Designing a minibinder against a Thermaerobacter DNA polymerase beta domain protein

A tryptophan on a loop is the most distinctive residue of this site, which also offers phenylalanines, methionines and scattered acidic side chains. The target is the DNA polymerase beta domain protein region from Thermaerobacter, and the binder is a helical minibinder of 70 residues. Every structure and outcome here comes from computation, not from measurement.

Target sequence: MQVRVWKIDRGAVLEQVKRWADDLLRRVAEVEAVVLFGSMARGDATAHSDVDLLIVLRQSDLPFHERGRSIPHPPVPVPVELFPYTVAEVETMLREGWGMAVPAARDGLVLAERDGAWKALISG

Starting binder: PSKEEIEDFLEQILHRLRKIRKTFIKYAFPFVKEAGSDLGGLLAAFFRELEKVLEQIEETIRDFIEKLRQ

Folding the sequences together gives this model.
């Protein structure tokens, strides 16, 4: 017997992630922007959807796999994946048309940003 | 299997494929950057083509799911 007892309330999830993103910007000076992308951003989320978050960092001296260690996940009842890239890496992704910044620029929802940082990146 | 059971099965497969593609690209970009200009260029081209293939598979599955819902 298989029972699906879980339903995603997209609105509640987005509200929680937005509050978390605002708090992250206040607490972590290196964070320039938080952008939700993927199916949750597009509005075609299912019971299987993840929260995919581009975290734009001013800079980082850490290897990529270590960057997320200091970034707690938003407290939401769905899987969360963080994509912590520097401004320089995001610029390269957009210039070359390859990498996760591309779908974020195309379909993403900016949850929080410092001084229009994300808007400037996708305009250039 | 019922129509609903088939749909759930395909949704689970689609979710796993999307996760694989996202994980692949998540780590591939920094890996390409660290490989240097010659090898990095070759790897980038390979990874971009692989991403396109994965996206095509996902689209096929999604289109069939939508057909089941009609």
């Amino acid at each position: 017997m298989q029972v699906r007892v879980w339903k995603i309330d997209r609105g509640a999830v987005l509200e929680q992630v937005k509050r978390w993103a605002d708090d992250l910007l206040r607490r972590v000076a290196e964070v320039e922007a938080v952008v939700l992308f993927g199916s949750m951003a597009r509005g075609d989320a299912t019971a299987h959807s993840d929260v995919d978050l581009l975290i734009v960092l001013r800079q980082s001296d850490l290897p990529f796999h270590e960057r997320g260690r200091s970034i707690p996940h938003p407290p939401v009842p769905v899987p969360v994946e963080l994509f912590p890239y520097t401004v320089a890496e995001v610029e390269t992704m957009l210039r070359e048309g390859w990498g996760m910044a591309v779908p974020a620029a195309r379909d993403g929802l900016v949850l929080a940003e410092r001084d229009g940082a994300w808007k400037a990146l996708i305009s250039g | 299997p019922s129509k609903e059971e088939i749909e759930d099965f395909l949704e689970q497969i689609l979710h796993r494929l999307r996760k694989i593609r996202k994980t692949f690209i998540k780590y591939a970009f920094p890996f390409v950057k660290e490989a240097g200009s010659d090898l990095g260029g070759l790897l980038a081209a390979f990874f971009r083509e692989l991403e396109k293939v994965l996206e095509q598979i996902e689209e096929t599955i999604r289109d069939f799911i939508e057909k089941l819902r009609q």

Each trial mutates the running best, initially the starting binder, and its mutations carry forward only if it comes out ahead. Residues belong to the binder unless marked as the target's.

What happens with R21→Y and K22→L in helix 1?

Result: The pair is predicted to be deleterious. K22 forms salt bridges with target D50 and D52 and lies against target F83 and M100, whereas leucine keeps only the methionine contact. Position 21 hardly participates, so the lost charge is the likelier cause.

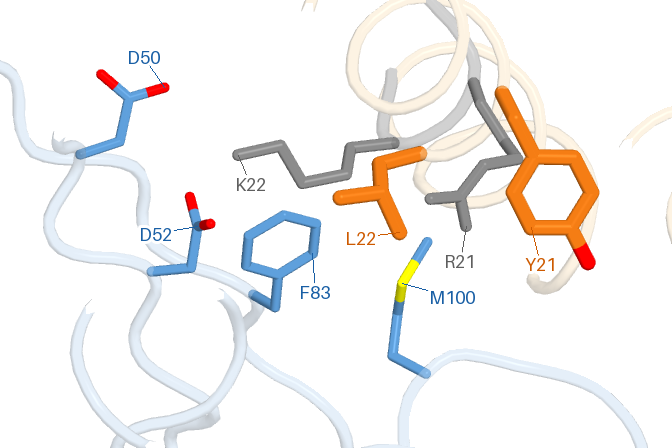
K22→L and R21→Y near target D50, D52, F83 and M100, with old side chains gray, new ones orange and target residues blue. These views use one predicted model apiece and draw its polar contacts as dashes; only those that persist from model to model count as bonds in the text.

How does the design respond to K26→R in helix 1 and R48→G in helix 2?

Result: It comes out behind in the prediction. K26 pairs with target E81 and rests against target F64 and F83, while R48 leans on target W98. The mutant cannot be placed reliably, so its contacts are unknown.

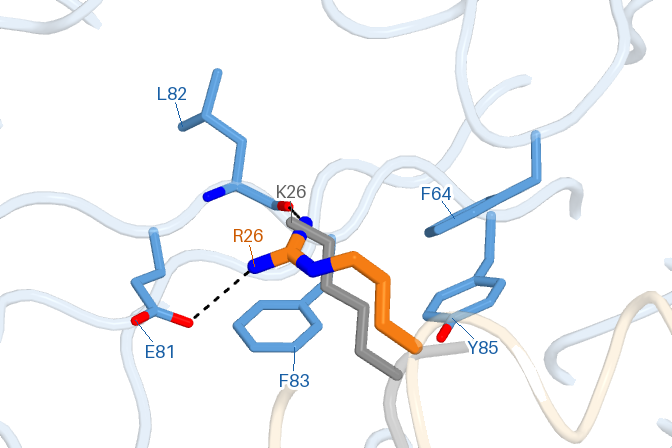
K26→R with target F64, E81, L82, F83 and Y85.

What about E11→A and T23→H, both in helix 1?

Result: These mutations are predicted to be beneficial and enter the running best. Before and after, position 11 only grazes target H48, and position 23 target E81. Elsewhere, K33 gains a salt bridge to target E96 and K22 loses its bridge to target D50. The contacts offer no clear explanation.

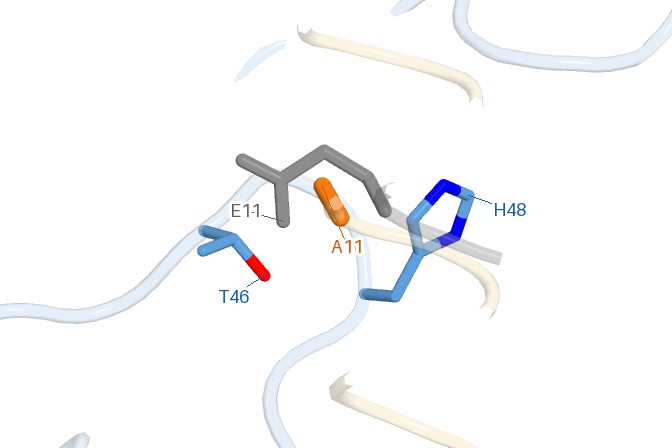
E11→A beside target T46 and H48.

Where do I25→A and K26→I take helix 1?

Result: They are expected to reduce affinity greatly, and no dependable pose emerges. Alanine lacks the bulk that I25 sets against target W98, G99 and M100, and isoleucine has no charge to offer target E81. Either loss could matter.

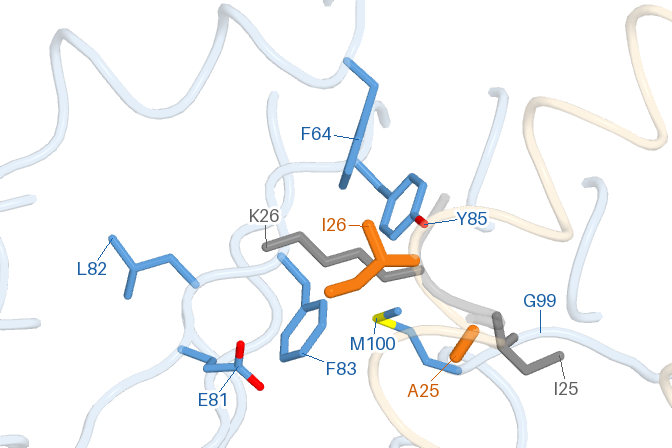
K26→I and I25→A with target F64, E81, F83, G99 and M100.

What follows from D8→E in helix 1 and R48→K in helix 2?

Result: The design comes out ahead in the prediction and becomes the running best. Position 8 trades contacts with target V3 and R4 for a hydrogen bond to target H48. K48 stays against target W98 and adds a hydrogen bond to the backbone of target E96, while E51 now meets the tryptophan too. A better fit around this loop may help, though neither mutation is tested alone.

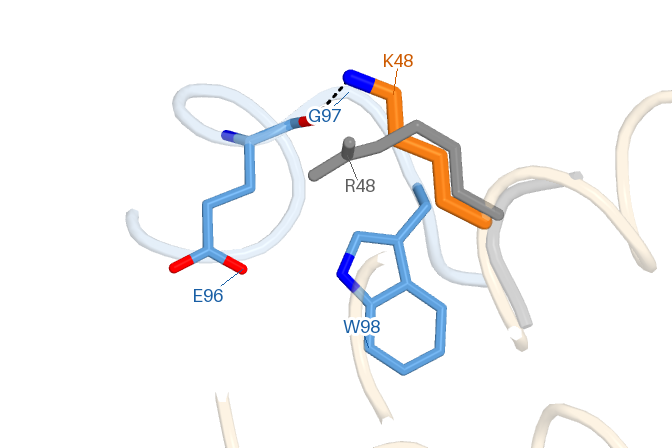
R48→K beside target E96, G97 and W98.

Suppose K26→Y is paired with E51→S in helix 2: what then?

Result: The prediction is strongly deleterious. Tyrosine settles against target F64, F83, P84 and Y85, but gives up the salt bridge to target E81 and the hydrogen bond to the backbone of target L82. Serine, probably too short, loses target W98 and G99.

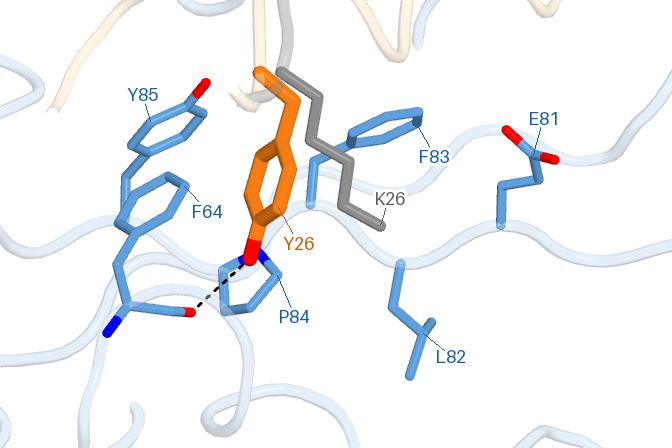
K26→Y among target F64, E81, L82, F83, P84 and Y85.

How do E8→T and K19→Y fare in helix 1?

Result: They fall far behind in the prediction. Threonine drops the hydrogen bond to target H48, and tyrosine replaces a salt bridge to target D50 with a glancing contact. This acidic patch plausibly prefers a positive charge to a ring.

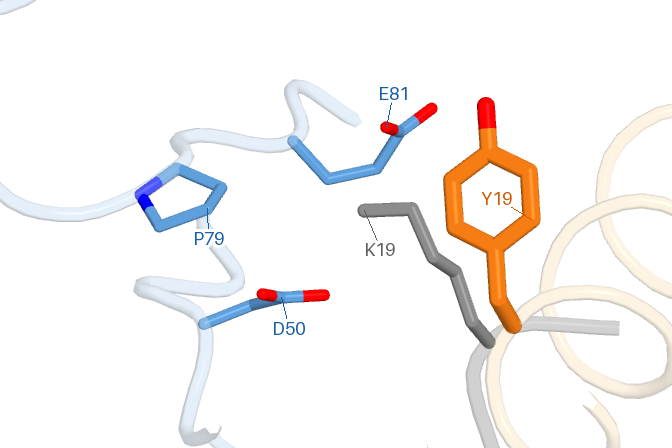
K19→Y near target D50, P79 and E81.

What do A11→E and F29→P do in helix 1?

Result: A large reduction in affinity is expected. F29 nestles among target E89, T92, M93 and W98, and proline keeps only the last two. The binder shifts, and E8 and H15 lose target H48. Position 11 has no stable contact either way.

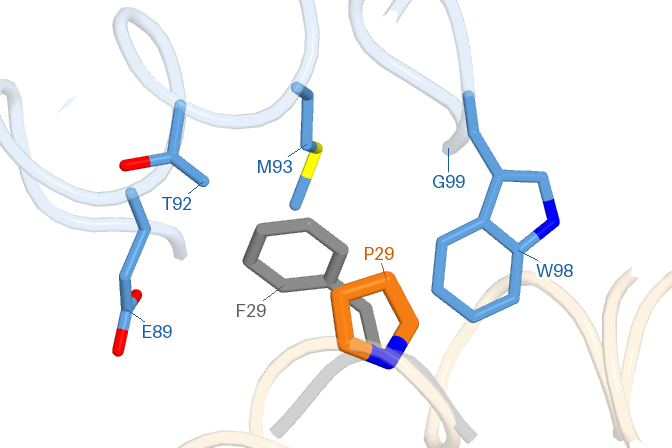
F29→P with target E89, T92, M93 and W98.

And if F29→P comes with H23→T instead?

Result: This pair is also predicted to be strongly deleterious. Position 23 loses only a faint contact with target E81, while proline sheds the same packing and the binder shifts again. The shared proline, which lacks an aromatic ring and tends to disrupt helices, is the likely cause in both trials.

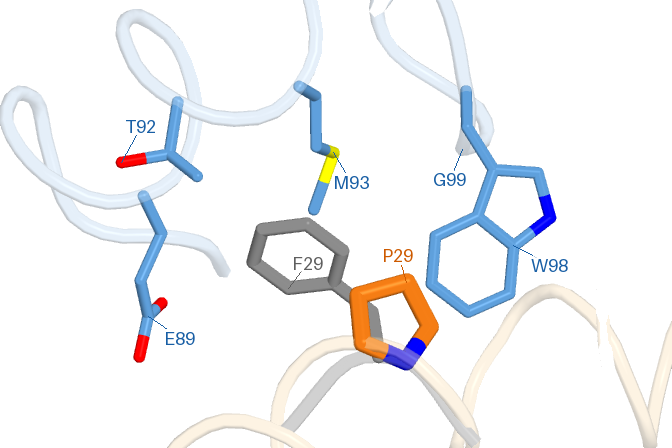
F29→P beside target E89, T92, M93, W98 and G99.

Which way do K19→H and V32→K, both in helix 1, move the design?

Result: It slips behind in the prediction. K32 keeps the contact with target W98 and pairs with target E96, but K33 switches from that glutamate to target E89. H19 loses the bridge to target D50, again suggesting that lysine is useful at 19.

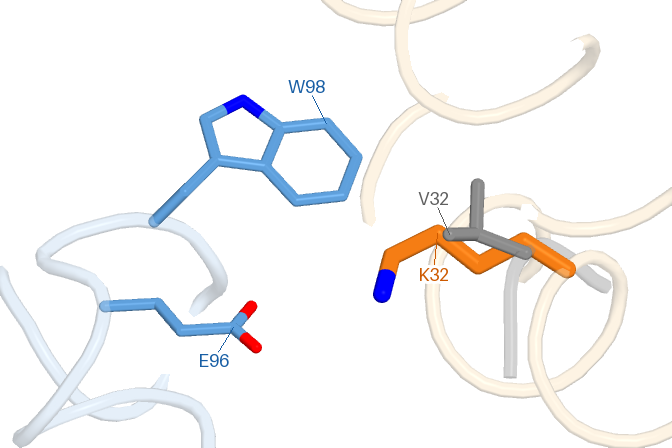
V32→K next to target E96 and W98.

What if two acids in helix 2 become amides, through E51→Q and D63→N?

Result: The mutations are expected to enhance affinity, and both join the running best. Q51 keeps the contact with target W98 and the hydrogen bond to the backbone of target G99, and now also packs against that glycine. Position 63 stays out of the interface, while K22 regains target D50. Shedding negative charge may suit this acidic site.

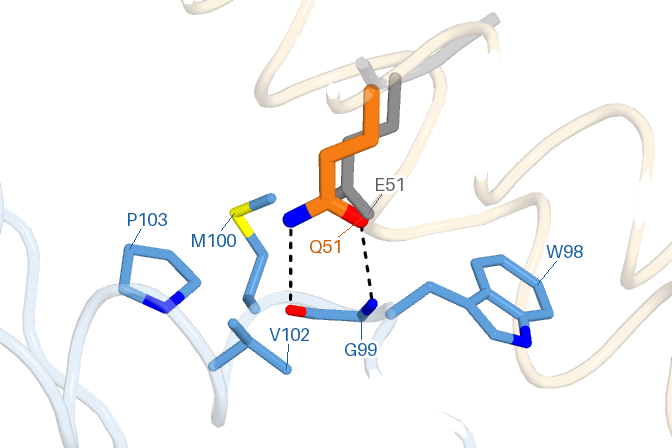
E51→Q with target W98, G99, M100 and P103.

How does helix 1 take F29→I with P30→F?

Result: The variant lands far behind in the prediction, without a trustworthy pose. Isoleucine may fit poorly where the F29 ring meets target M93 and W98, or phenylalanine may crowd the spot where P30 meets target F64.

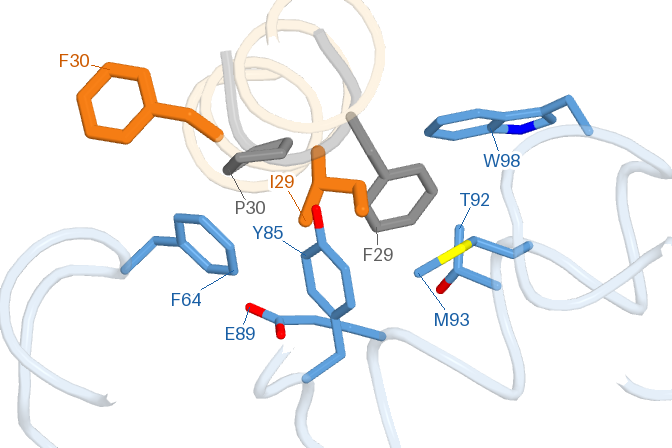
F29→I and P30→F near target F64, E89, T92, M93 and W98.

What is the effect of K48→E and Q51→A in helix 2?

Result: Affinity is expected to drop sharply. Both positions let go of the target stretch from E96 to G99, losing packing and hydrogen bonds to its backbone. Glutamate may also be repelled by target E96.

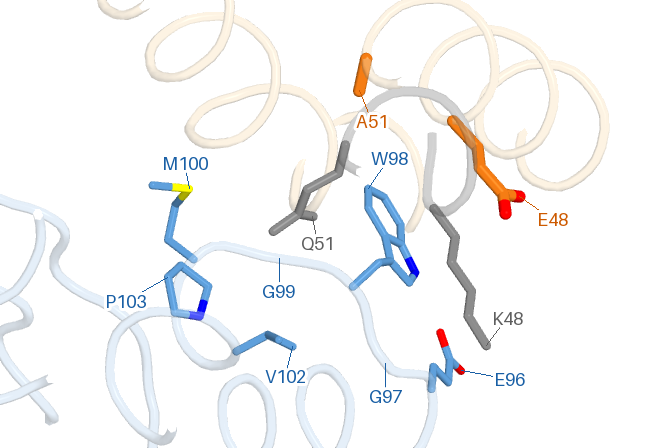
Q51→A and K48→E beside target E96, G97, W98 and G99.

What comes of R18→E in helix 1 and F47→L in helix 2?

Result: The pair is predicted to be neutral, so the running best stands. Replacing R18 removes a positive charge near target R42 but also a salt bridge to target D44, effects that may cancel. Leucine, like phenylalanine, rests on target W98.

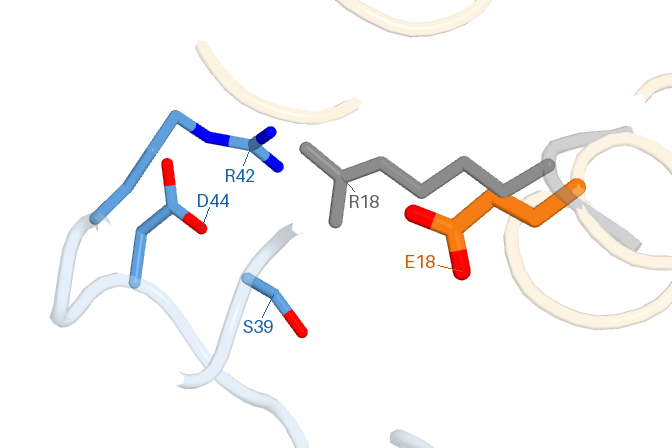
R18→E near target S39, R42 and D44.

How do R21→E and Y27→M in helix 1 compare with the running best?

Result: They come out behind in the prediction. E21 now lies against target M100, and methionine touches target F64 as tyrosine does. The contacts leave this outcome unexplained.

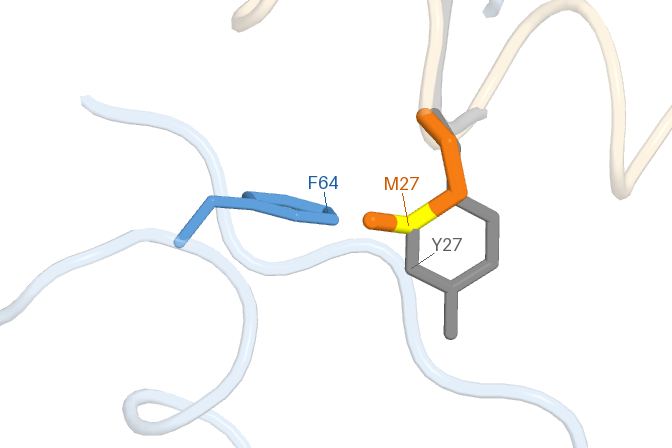
Y27→M beside target F64.

What happens when F29→H accompanies K48→N?

Result: A strongly deleterious effect is predicted. Histidine, smaller and more polar than phenylalanine, keeps target T92, M93 and W98 but loses target E89. Asparagine still touches target W98 but no longer reaches target E96 or G97. Both changes may contribute.

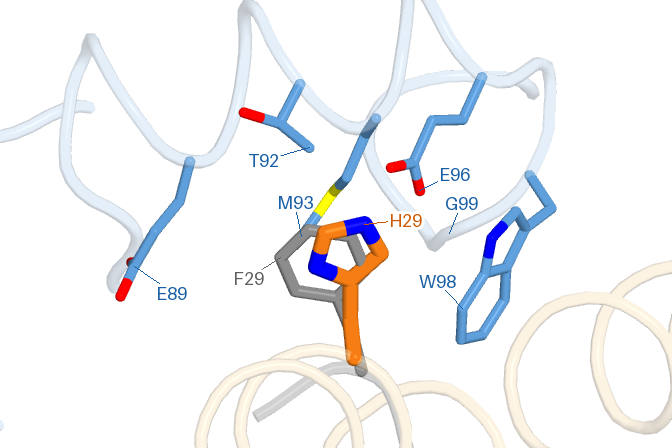
F29→H among target E89, T92, M93 and W98.

What about K26→Y together with K48→H?

Result: The mutations are expected to reduce affinity greatly. H48 preserves the lysine's contacts, whereas Y26 merely brushes target Y85 and M100, abandoning target F64, E81, L82 and F83. That points to position 26.

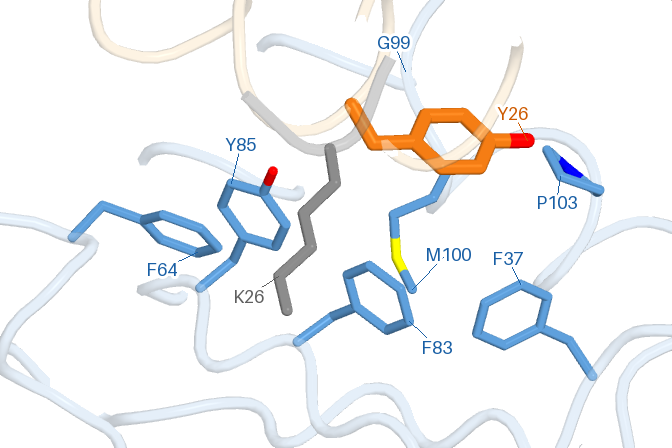
K26→Y with target F64, F83, Y85 and M100.

How does K26→R fare alongside P30→S?

Result: The pair is predicted to be deleterious. Arginine reproduces the lysine's contacts, while serine nearly loses target F64. Weaker packing at 30 is a plausible cause, though a cost from arginine cannot be excluded.

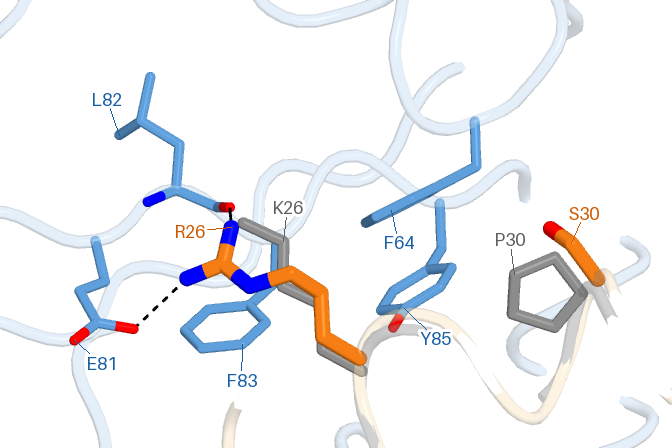
K26→R and P30→S near target F64, E81, L82, F83 and Y85.

The overall best design carries D8→E, E11→A, T23→H, R48→K, E51→Q and D63→N. It comes out far ahead of the start in the prediction, with a confidently modelled interface.

Final binder: PSKEEIEEFLAQILHRLRKIRKHFIKYAFPFVKEAGSDLGGLLAAFFKELQKVLEQIEETIRNFIEKLRQ

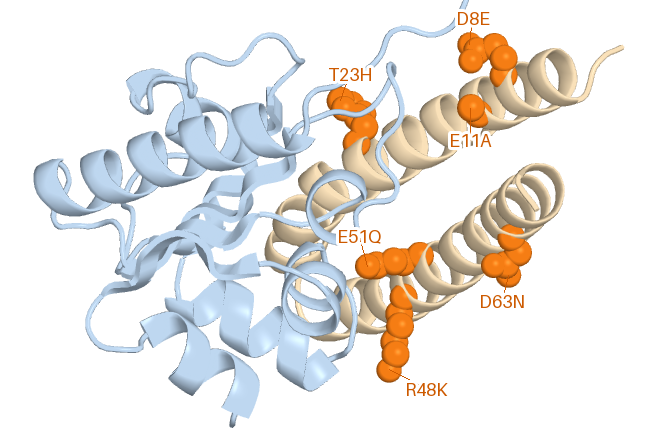
The final complex, with the target pale blue, the binder pale orange and side chains that differ from the start as orange spheres.

What, then, does this target want? On helix 1, the predictions favor lysines at 19, 22 and 26, facing target D50, D52 and E81, with K26 also lying against target F64 and F83. They favor nonpolar packing from I25 on target M100, F29 on target M93 and W98, and P30 on target F64. On helix 2, they favor side chains such as K48 and Q51, which both pack around target W98 and hydrogen bond to the nearby backbone.

Because the mutations come in pairs, these individual preferences are inferences. With that caution, the predictions argue against removing the helix 1 lysines, putting proline, isoleucine or histidine at 29, placing an acid at 48, or shortening the side chains at 48 and 51.